Fitting a minibinder to a hydrophobic helix of serine acetyltransferase

The chemical problem at this site was how to cover a greasy surface that had charges set into it. The target, bacterial serine acetyltransferase, presented a mostly helical stretch of leucine, isoleucine, methionine and phenylalanine, interrupted by arginines. A binder had to accommodate both kinds of side chain while keeping its own fold. Every structure here was computed, and every verdict on binding was inferred from such models, with nothing measured.

The target sequence: MLTIYRIAHLLARARIPLLPRLLYMFNRIVFSIVLPPTSIVGRDVLFGYSGLGIVVHARCKIGDRVNIGPHVTLGGRAGLSGVPEIGDDVLIGSGAKILGPVRIGNGARIGANAVVLQDVPAGATAVGIPARVRGGQAGRVPSTDGLDSSTQVDNEVSDLN

The starting binder, 63 residues long: DIRRRLRRLARELMEEAESLPPDIAEELQELLEEILEDVDEISEDEVETMIALFEMMIEAIRQ

Backbone model:
């Protein structure tokens, strides 16, 4: 799945007109993921369960080392221009909806089934419907910077699966 | 020849697409029509790649 997207992305940048769209449709039919060739996906990103039910908007940008659970939506919001921008080292729980022109700071954690309609500061946690933001500015990589957070990080990683 | 094979597989994939959800089917069929319009302008390497993808997608839909 991800390799096919990477090829489609490169071909789209080379202005090949039809093959990137076909590779996109292949991923959509075979893996049930919407991952447009024009989206930007950083290095070492994990799409849970080969991307099952994940929808990414064509203009979205995803940073490095992001972990995205199944059934996550990174989409627009009616009446607003702009789409989500995801930083590095972000954890996004299964079923989360991140909508509109919002920025998710480095190291942020998004709870399962959260509906995120506002910016989430670096290192903060966003949970609920609509999501409420807790914490922030704790660091970019919680597992490397937060030794006392191992239990909390483990629980959130389990929620992403 | 290779372009004739691409045309045949594109039509077969259009038929198989009717078993997909309507929005997915319509999107795929529209793309296949665009490919069929430009078949003679697509490089042979791209045609070979498209043939392989069409065959895999037909098989996946039939399962």
């Amino acid at each position: 799945m991800l390799t096919i997207y990477r090829i489609a992305h490169l071909l789209a940048r080379a202005r090949i007109p039809l093959l990137p769209r076909l590779l996109y449709m292949f991923n959509r039919i075979v893996f049930s993921i919407v991952l447009p060739p024009t989206s930007i996906v950083g290095r070492d990103v994990l799409f849970g369960y080969s991307g099952l039910g994940i929808v990414v908007h064509a203009r979205c940008k995803i940073g490095d080392r992001v972990n995205i659970g199944p059934h996550v939506t990174l989409g627009g919001r009616a009446g607003l221009s702009g789409v989500p921008e995801i930083g590095d080292d972000v954890l996004i729980g299964s079923g989360a909806k991140i909508l509109g022109p919002v920025r998710i700071g480095n190291g942020a954690r998004i709870g399962a089934n959260a509906v995120v309609l506002q910016d989430v500061p670096a290192g903060a946690t966003a949970v609920g419907i609509p999501a409420r933001v807790r914490g922030g500015q704790a660091g970019r990589v919680p597992s490397t910077d937060g030794l006392d957070s191992s239990t909390q990080v483990d629980n959130e990683v389990s929620d992403l699966n | 020849d290779i372009r004739r094979r691409l045309r045949r597989l594109a039509r077969e994939l259009m038929e198989e697409a009717e078993s997909l959800p309507p929005d997915i089917a319509e999107e795929l069929q529209e793309l296949l029509e665009e490919i069929l319009e430009d078949v003679d302008e697509i490089s042979e390497d791209e045609v070979e790649t498209m043939i392989a993808l069409f065959e895999m997608m037909i098989e996946a839909i039939r399962q």

The binder met the target mainly through its second and third helices. Helix 2 ran past the target's Leu18, Arg21, Leu22, Met25 and Arg28, while helix 3 covered the target's Leu19, Leu22, Leu23 and Phe26. Each mutant was made from the best design so far, which I call the baseline, and compared with it. Mutations always refer to the binder.

1. The first mutation was E27I. Glu27, in helix 2, lay against the target's Met25 and formed a salt bridge with its Arg28. Next to the baseline, the mutant was predicted to bind about equally well, so Glu27 stayed. Isoleucine kept the Met25 contact and gave up the bridge. Perhaps that exposed ion pair was worth little, or a greasier contact made up for it.

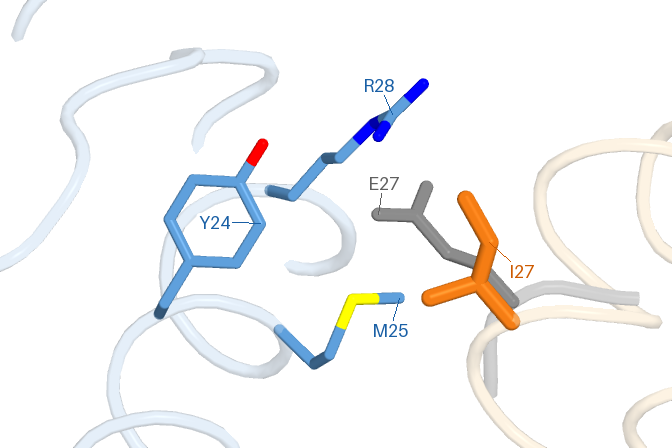
E27I beside the target's Tyr24, Met25 and Arg28, with the old side chain in gray, the new one in orange and target residues in blue. These views use one predicted model apiece and draw its polar contacts as dashes; some don't hold up in repeat predictions, and the text doesn't count them.

2. D38E lengthened a helix 2 side chain that only grazed the target's Leu18. The bottom line was a large improvement in predicted binding, and this became the baseline. Glu38 now rested properly against Leu18. With the charge unchanged, the extra methylene probably supplied the reach, and glutamate's greater liking for helices may also have helped.

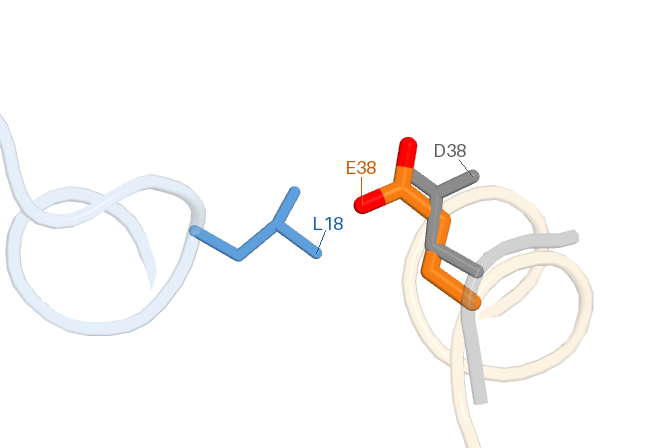
D38E with the target's Leu18.

3. E34N + E38M + M50F touched both contact helices. Glu34 had paired with the target's Arg21, Glu38 had met its Leu18, and Met50 had covered its Leu19 and Leu22. When assessed, this mutant fell far below the baseline in predicted binding. The model could not place it reliably on the target. A lost charge pair or a rigid ring in place of flexible methionine could have been responsible, but the mutations could not be separated.

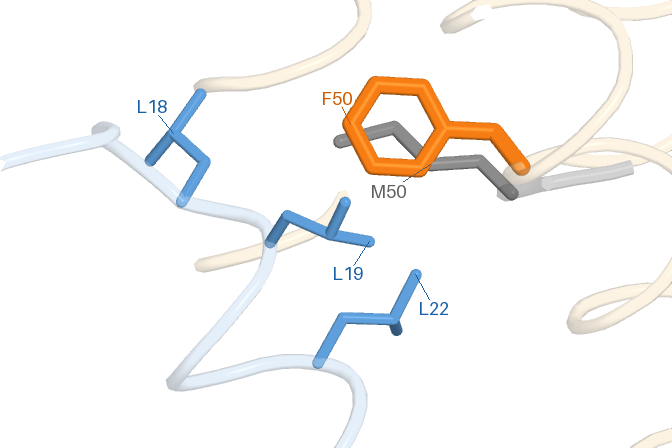
M50F with the target's Leu18, Leu19 and Leu22.

4. I35H replaced a helix 2 isoleucine that leaned on the target's Leu18. Next to the baseline, the mutant was expected to bind far worse, and no trustworthy complex emerged. The likely problem was a flat, polar imidazole, which needs hydrogen-bond partners, in a spot lined by hydrocarbon.

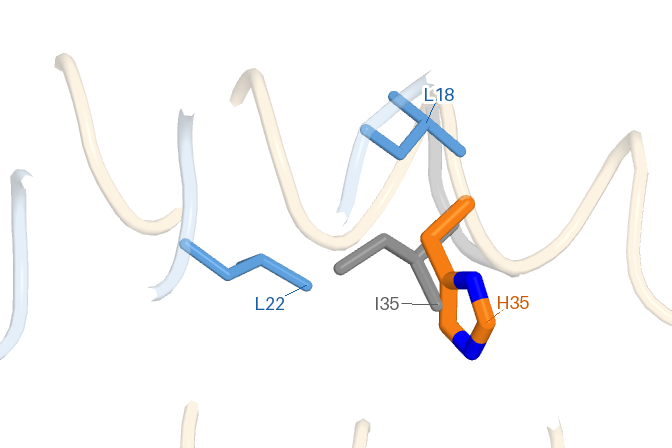
I35H with the target's Leu18 and Leu22.

5. F54W enlarged the helix 3 ring that touched the target's Leu22. The bottom line was much poorer predicted binding, with the binder's position left uncertain. Leu22 was already surrounded by binder side chains, so I inferred that there was too little room for an indole.

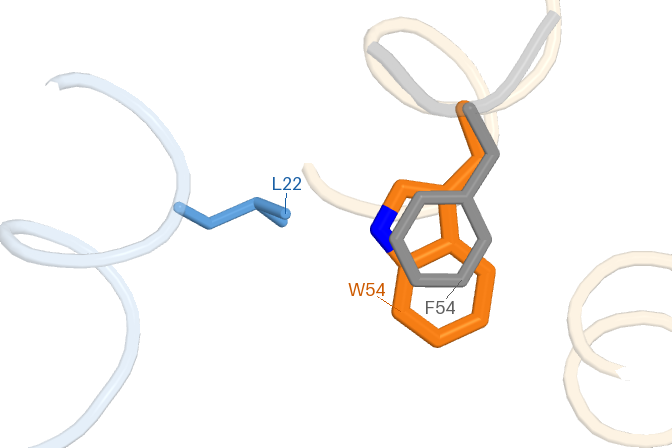
F54W with the target's Leu22.

6. E30G removed a helix 2 side chain that had no consistent contact with the target. On assessment, the binder was predicted to underperform the baseline. Gly30 made no lasting contact either, so the contacts did not explain the loss. Glycine tends to destabilize helices, and it may have loosened the one carrying the binder's Leu31 and Glu34.

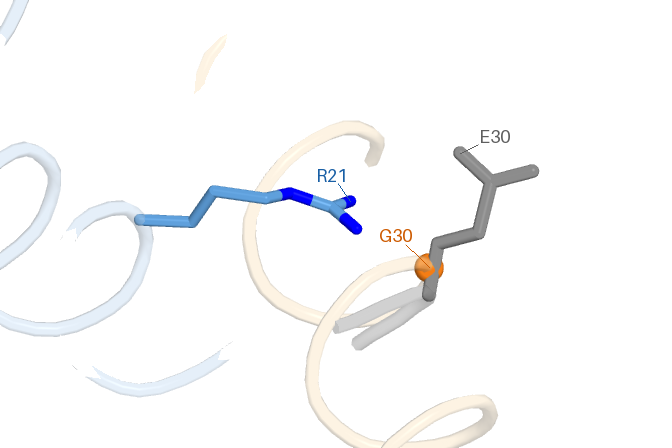
E30G with the target's Arg21.

7. L31W + L53M + M56F altered the hydrophobic middle of the interface. Leu31 had touched the target's Arg21 and Leu22, Leu53 its Leu22, Leu23 and Phe26, and Met56 its Phe26. Next to the baseline, modelled binding was far worse, and no dependable binding mode was found. The added aromatic bulk may have crowded the interface, though no single mutation could be blamed.

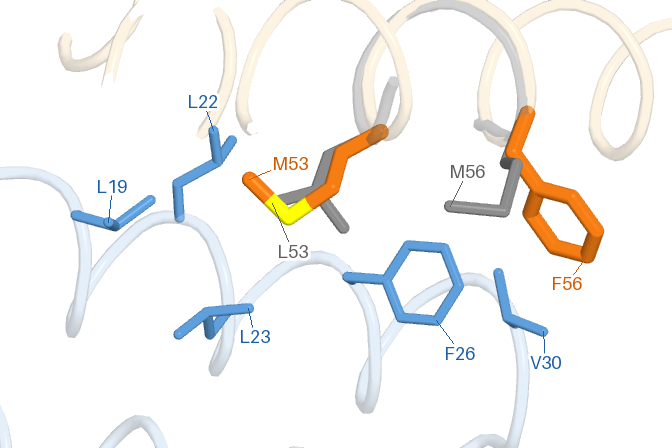
L53M + M56F, laid onto the earlier design's pose, with the target's Leu19, Leu22, Leu23, Phe26 and Val30.

8. In I2M + I24T + Q29T, only Ile24, early in helix 2, had a regular partner, which in this baseline was the target's Ile29. The binder's Ile2 and Gln29 had none. The bottom line was improved predicted binding, and all three mutations were carried forward. Thr24 lightly brushed the target's Met25, Arg28 and Ile29, while Met2 and Thr29 made no steady contact. The binder's Ile61 newly reached the target's Ile29. A smaller residue at 24 may have let this end settle differently, but the credit belonged to the set.

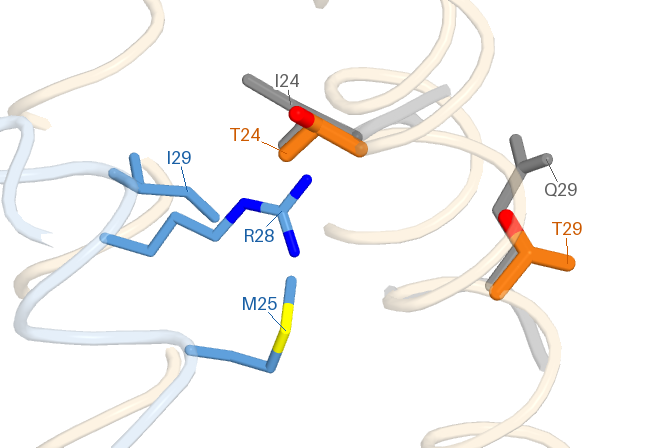
I24T + Q29T with the target's Met25, Arg28 and Ile29.

9. F54I returned to the phenylalanine beside the target's Leu22. When assessed, the mutant was predicted to outperform the baseline, and it took over that role. Ile54 kept the Leu22 contact, and the binder's Met50 gained one with the target's Leu18. Together with the tryptophan result, this suggested a tight space, where a compact aliphatic side chain let its neighbours fit better.

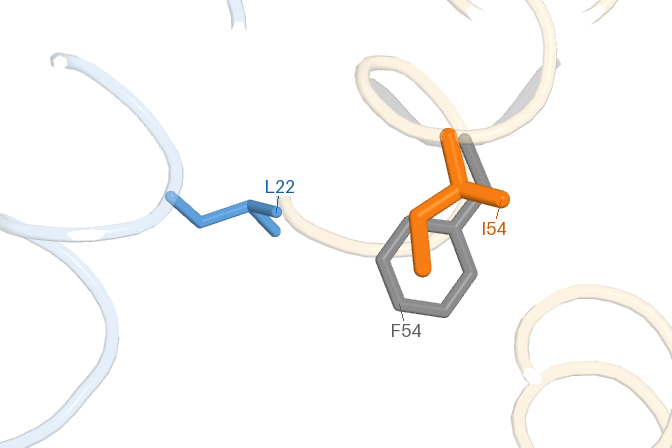
F54I with the target's Leu22.

10. E27L again replaced the glutamate that touched the target's Met25 and bridged to its Arg28. Next to the baseline, computed binding was about the same, and the mutation was not kept. Like isoleucine before it, leucine held on to Met25 without the bridge. The charge at this position therefore seemed dispensable, at least when a sizeable hydrophobic side chain took its place.

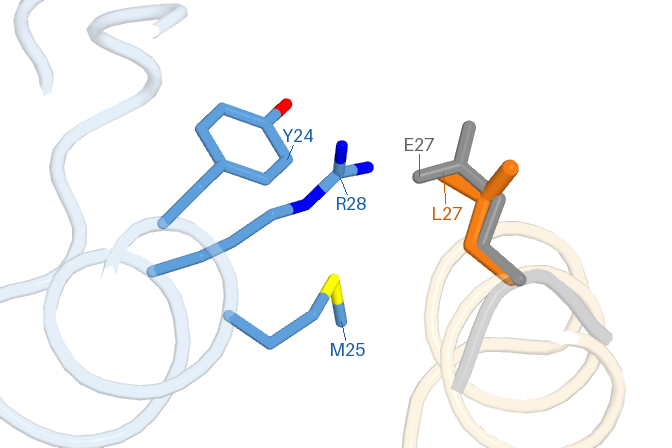
E27L with the target's Tyr24, Met25 and Arg28.

11. E16A + D23E + E41D changed residues away from the main contacts. Glu16 in helix 1 and Glu41 in helix 2 had no regular target partner, and Asp23 by now only skimmed the target's Arg28. The bottom line was that predicted binding was essentially unaffected, so the baseline stood. Glu23 still only skimmed Arg28, and the other two stayed out of contact. Here, unlike at position 38, an extra methylene created no firmer contact.

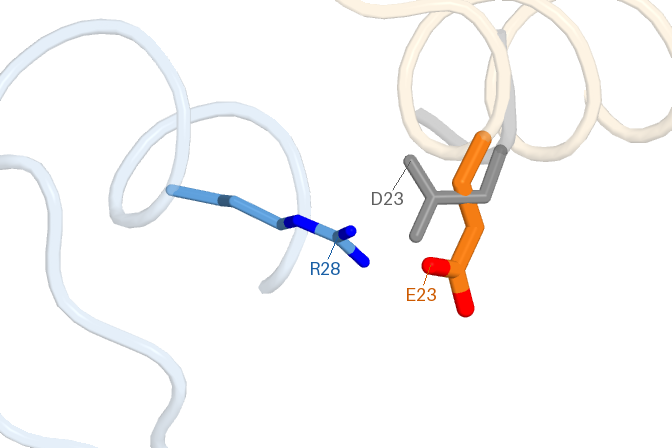
D23E with the target's Arg28.

12. L31Q + E34L + E38L rearranged the polarity of helix 2. Leu31 had lain against the target's Arg21 and Leu22, Glu34 had bridged to Arg21, and Glu38 had met the target's Leu18. On assessment, predicted binding was far below the baseline. Gln31 kept Arg21 but lost Leu22. Both new leucines and the binder's Ile42 gathered on Leu18, and the binder's Glu27 picked up a bridge to Arg21. Extra grease around Leu18 apparently could not offset the lost Leu22 contact and the missing acids, whose separate costs remained unknown.

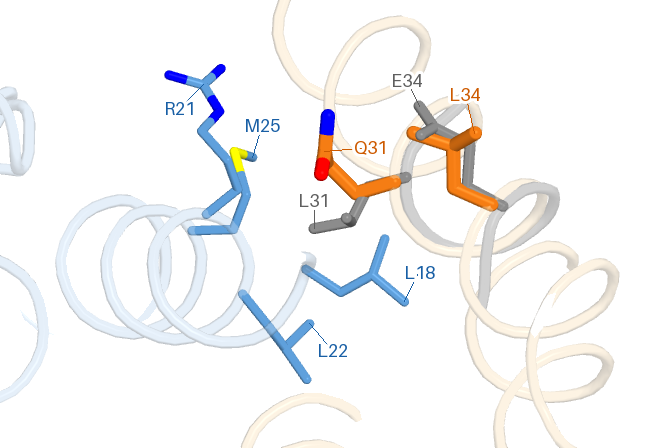
L31Q + E34L with the target's Leu18, Arg21, Leu22 and Met25.

13. Next came E27V + L53Y + I54W. Glu27 had engaged the target's Met25 and Arg28, Leu53 its Leu22, Leu23 and Phe26, and Ile54 its Leu22. Next to the baseline, the mutant was predicted to bind far worse, and it could not be placed with any certainty. Tryptophan at 54 had already been damaging alone, which made it the leading suspect, although the other two mutations could have contributed.

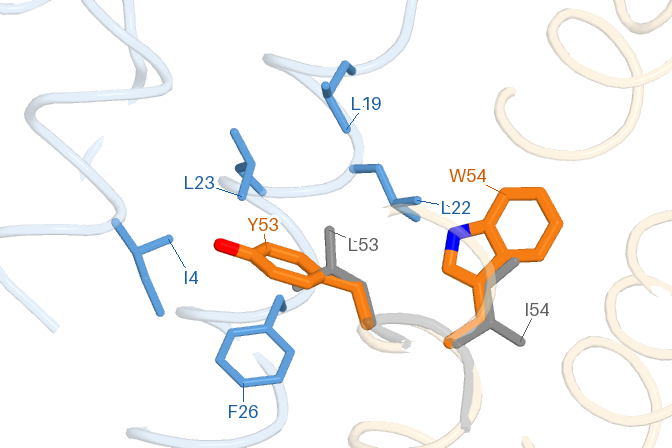
L53Y + I54W, laid onto the earlier design's pose, with the target's Ile4, Leu19, Leu22, Leu23 and Phe26.

14. T24W + I35A + M57V enlarged one side chain and shortened two. In the current baseline, Thr24 hydrogen-bonded to the target's Arg28, Ile35 touched its Leu18 and Leu22, and Met57 spanned its Leu22, Met25 and Phe26. The bottom line was much poorer predicted binding, without a credible model of the complex. The shorter residues may have left gaps over Leu22, and tryptophan could not reproduce threonine's hydroxyl, but neither effect was isolated.

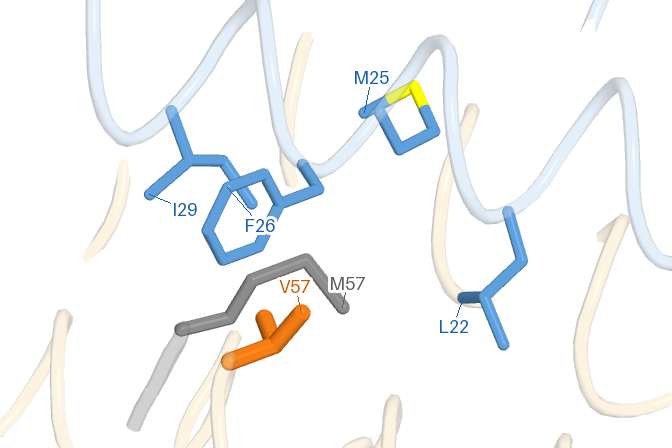
M57V with the target's Leu22, Met25, Phe26 and Ile29.

15. L31I + E38A + L53E replaced the leucine over the target's Arg21 and Leu22, the glutamate at its Leu18, and the leucine over its Leu22, Leu23 and Phe26. When assessed, the binder was expected to underperform the baseline by a wide margin. Ile31 kept its partners and added the target's Met25, but Ala38 hardly reached Leu18. Glu53 lost Leu22 and set a carboxylate against Leu23 and Phe26. That unpaired charge and the shortened reach at 38 were both plausible causes.

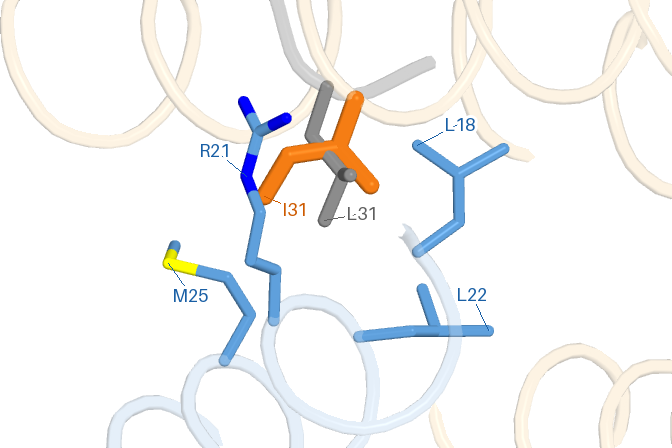
L31I with the target's Leu18, Arg21, Leu22 and Met25.

16. E27Q + E34V + E46I removed three acids. Glu27 had touched the target's Met25 and bridged to its Arg28, Glu34 had bridged to its Arg21, and Glu46, in helix 3, had grazed its Ile16 and Leu19. Next to the baseline, modelled binding was worse. Gln27 kept Met25 and hydrogen-bonded to Arg28, Val34 met the target's Leu18, and Ile46 settled against Leu19. Since the charge at 27 had been expendable, I suspected the lost Arg21 bridge, though Glu34 was never changed alone.

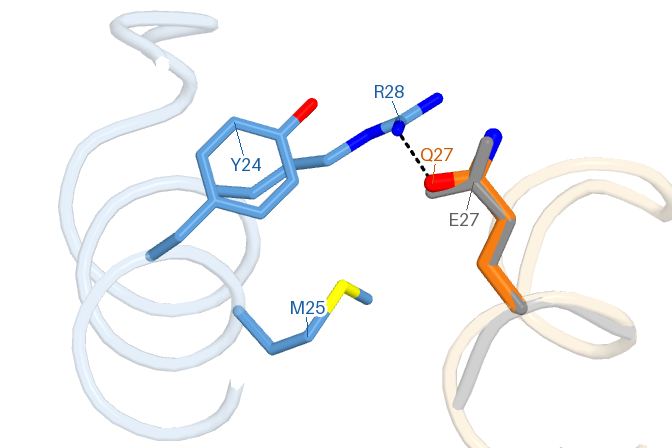
E27Q with the target's Tyr24, Met25 and Arg28.

17. M57H changed the helix 3 methionine that stretched across the target's Leu22, Met25 and Phe26. The bottom line was a large drop in predicted binding. His57 still touched Leu22 and Phe26 and even hydrogen-bonded to the target's backbone there, but it lost Met25. Elsewhere, the binder's Thr24 let go of Arg28, its Leu53 of Phe26, and its Ile54 of Leu22. The rigid polar ring seemed to gain its hydrogen bonding at the expense of the surrounding fit.

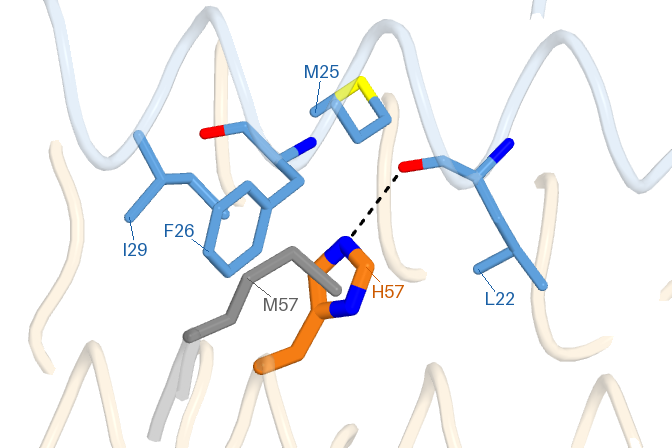
M57H with the target's Leu22, Met25, Phe26 and Ile29.

18. T49M lengthened a helix 3 residue that rested on the target's Leu19. On assessment, the mutant was predicted to perform like the baseline, and Thr49 was retained. Met49 kept the contact, and the binder's Glu46 moved more firmly against Leu19. This edge of the site apparently had room for a longer side chain but offered little reward for it.

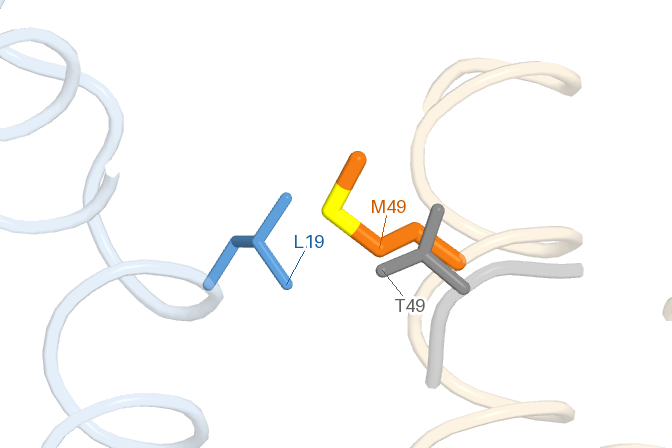
T49M with the target's Leu19.

19. L31D put an acid in place of the leucine touching the target's Arg21 and Leu22. Next to the baseline, the mutant was predicted to bind worse. Asp31 and the binder's Glu27 both formed salt bridges with Arg21, but Glu34 lost its own. Position 31 no longer touched Leu22, and the binder's Ile61 left the target's Ile29. The new ion pairs seemed mainly to displace an existing one while sacrificing hydrophobic contact.

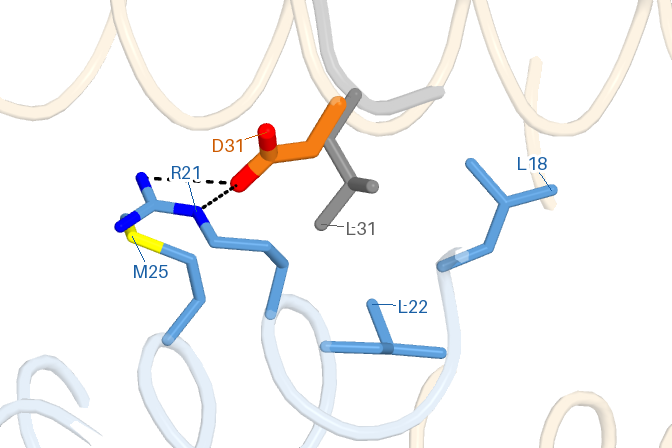
L31D with the target's Leu18, Arg21, Leu22 and Met25.

The best design overall was therefore mutant 9, which carried I2M + I24T + Q29T + D38E + F54I. It was predicted to bind far better than the starting binder, and its interface was modelled with confidence.

The final sequence: DMRRRLRRLARELMEEAESLPPDTAEELTELLEEILEEVDEISEDEVETMIALIEMMIEAIRQ

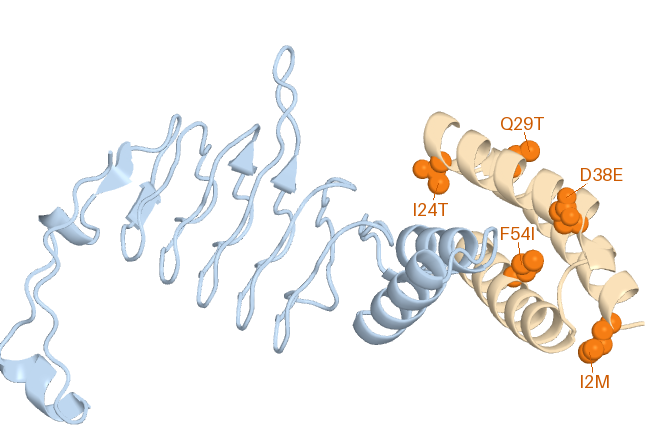
The whole final complex, with the target in pale blue, the binder in pale orange and the side chains that differ from the start as orange spheres.

Taken together, the predictions favored a close aliphatic fit around the target's Leu22, supplied by the binder's Leu31, Ile35, Met50, Leu53, Ile54 and Met57. Position 54 did best with compact isoleucine, and position 57 with flexible methionine. Around that centre, the binder's Leu28 covered the target's Met25, Met56 helped cover Phe26, and Leu20 and Ile61 met Ile29. At the rim, the models favored glutamate at 38, long enough to reach the target's Leu18. They also retained Glu34 opposite Arg21 and Thr24 opposite Arg28, although neither was tested alone. Positions 27 and 49 tolerated hydrophobic replacements without gain.

The predictions argued against tryptophan at 54, histidine at 35 or 57, aspartate at 31, and glycine within helix 2. More tentatively, since the evidence came from combined mutations, they also disfavored other bulky rings, charges or shortened side chains in the hydrophobic centre. In these models, a new salt bridge or hydrogen bond did not repay a disturbed fit around Leu22.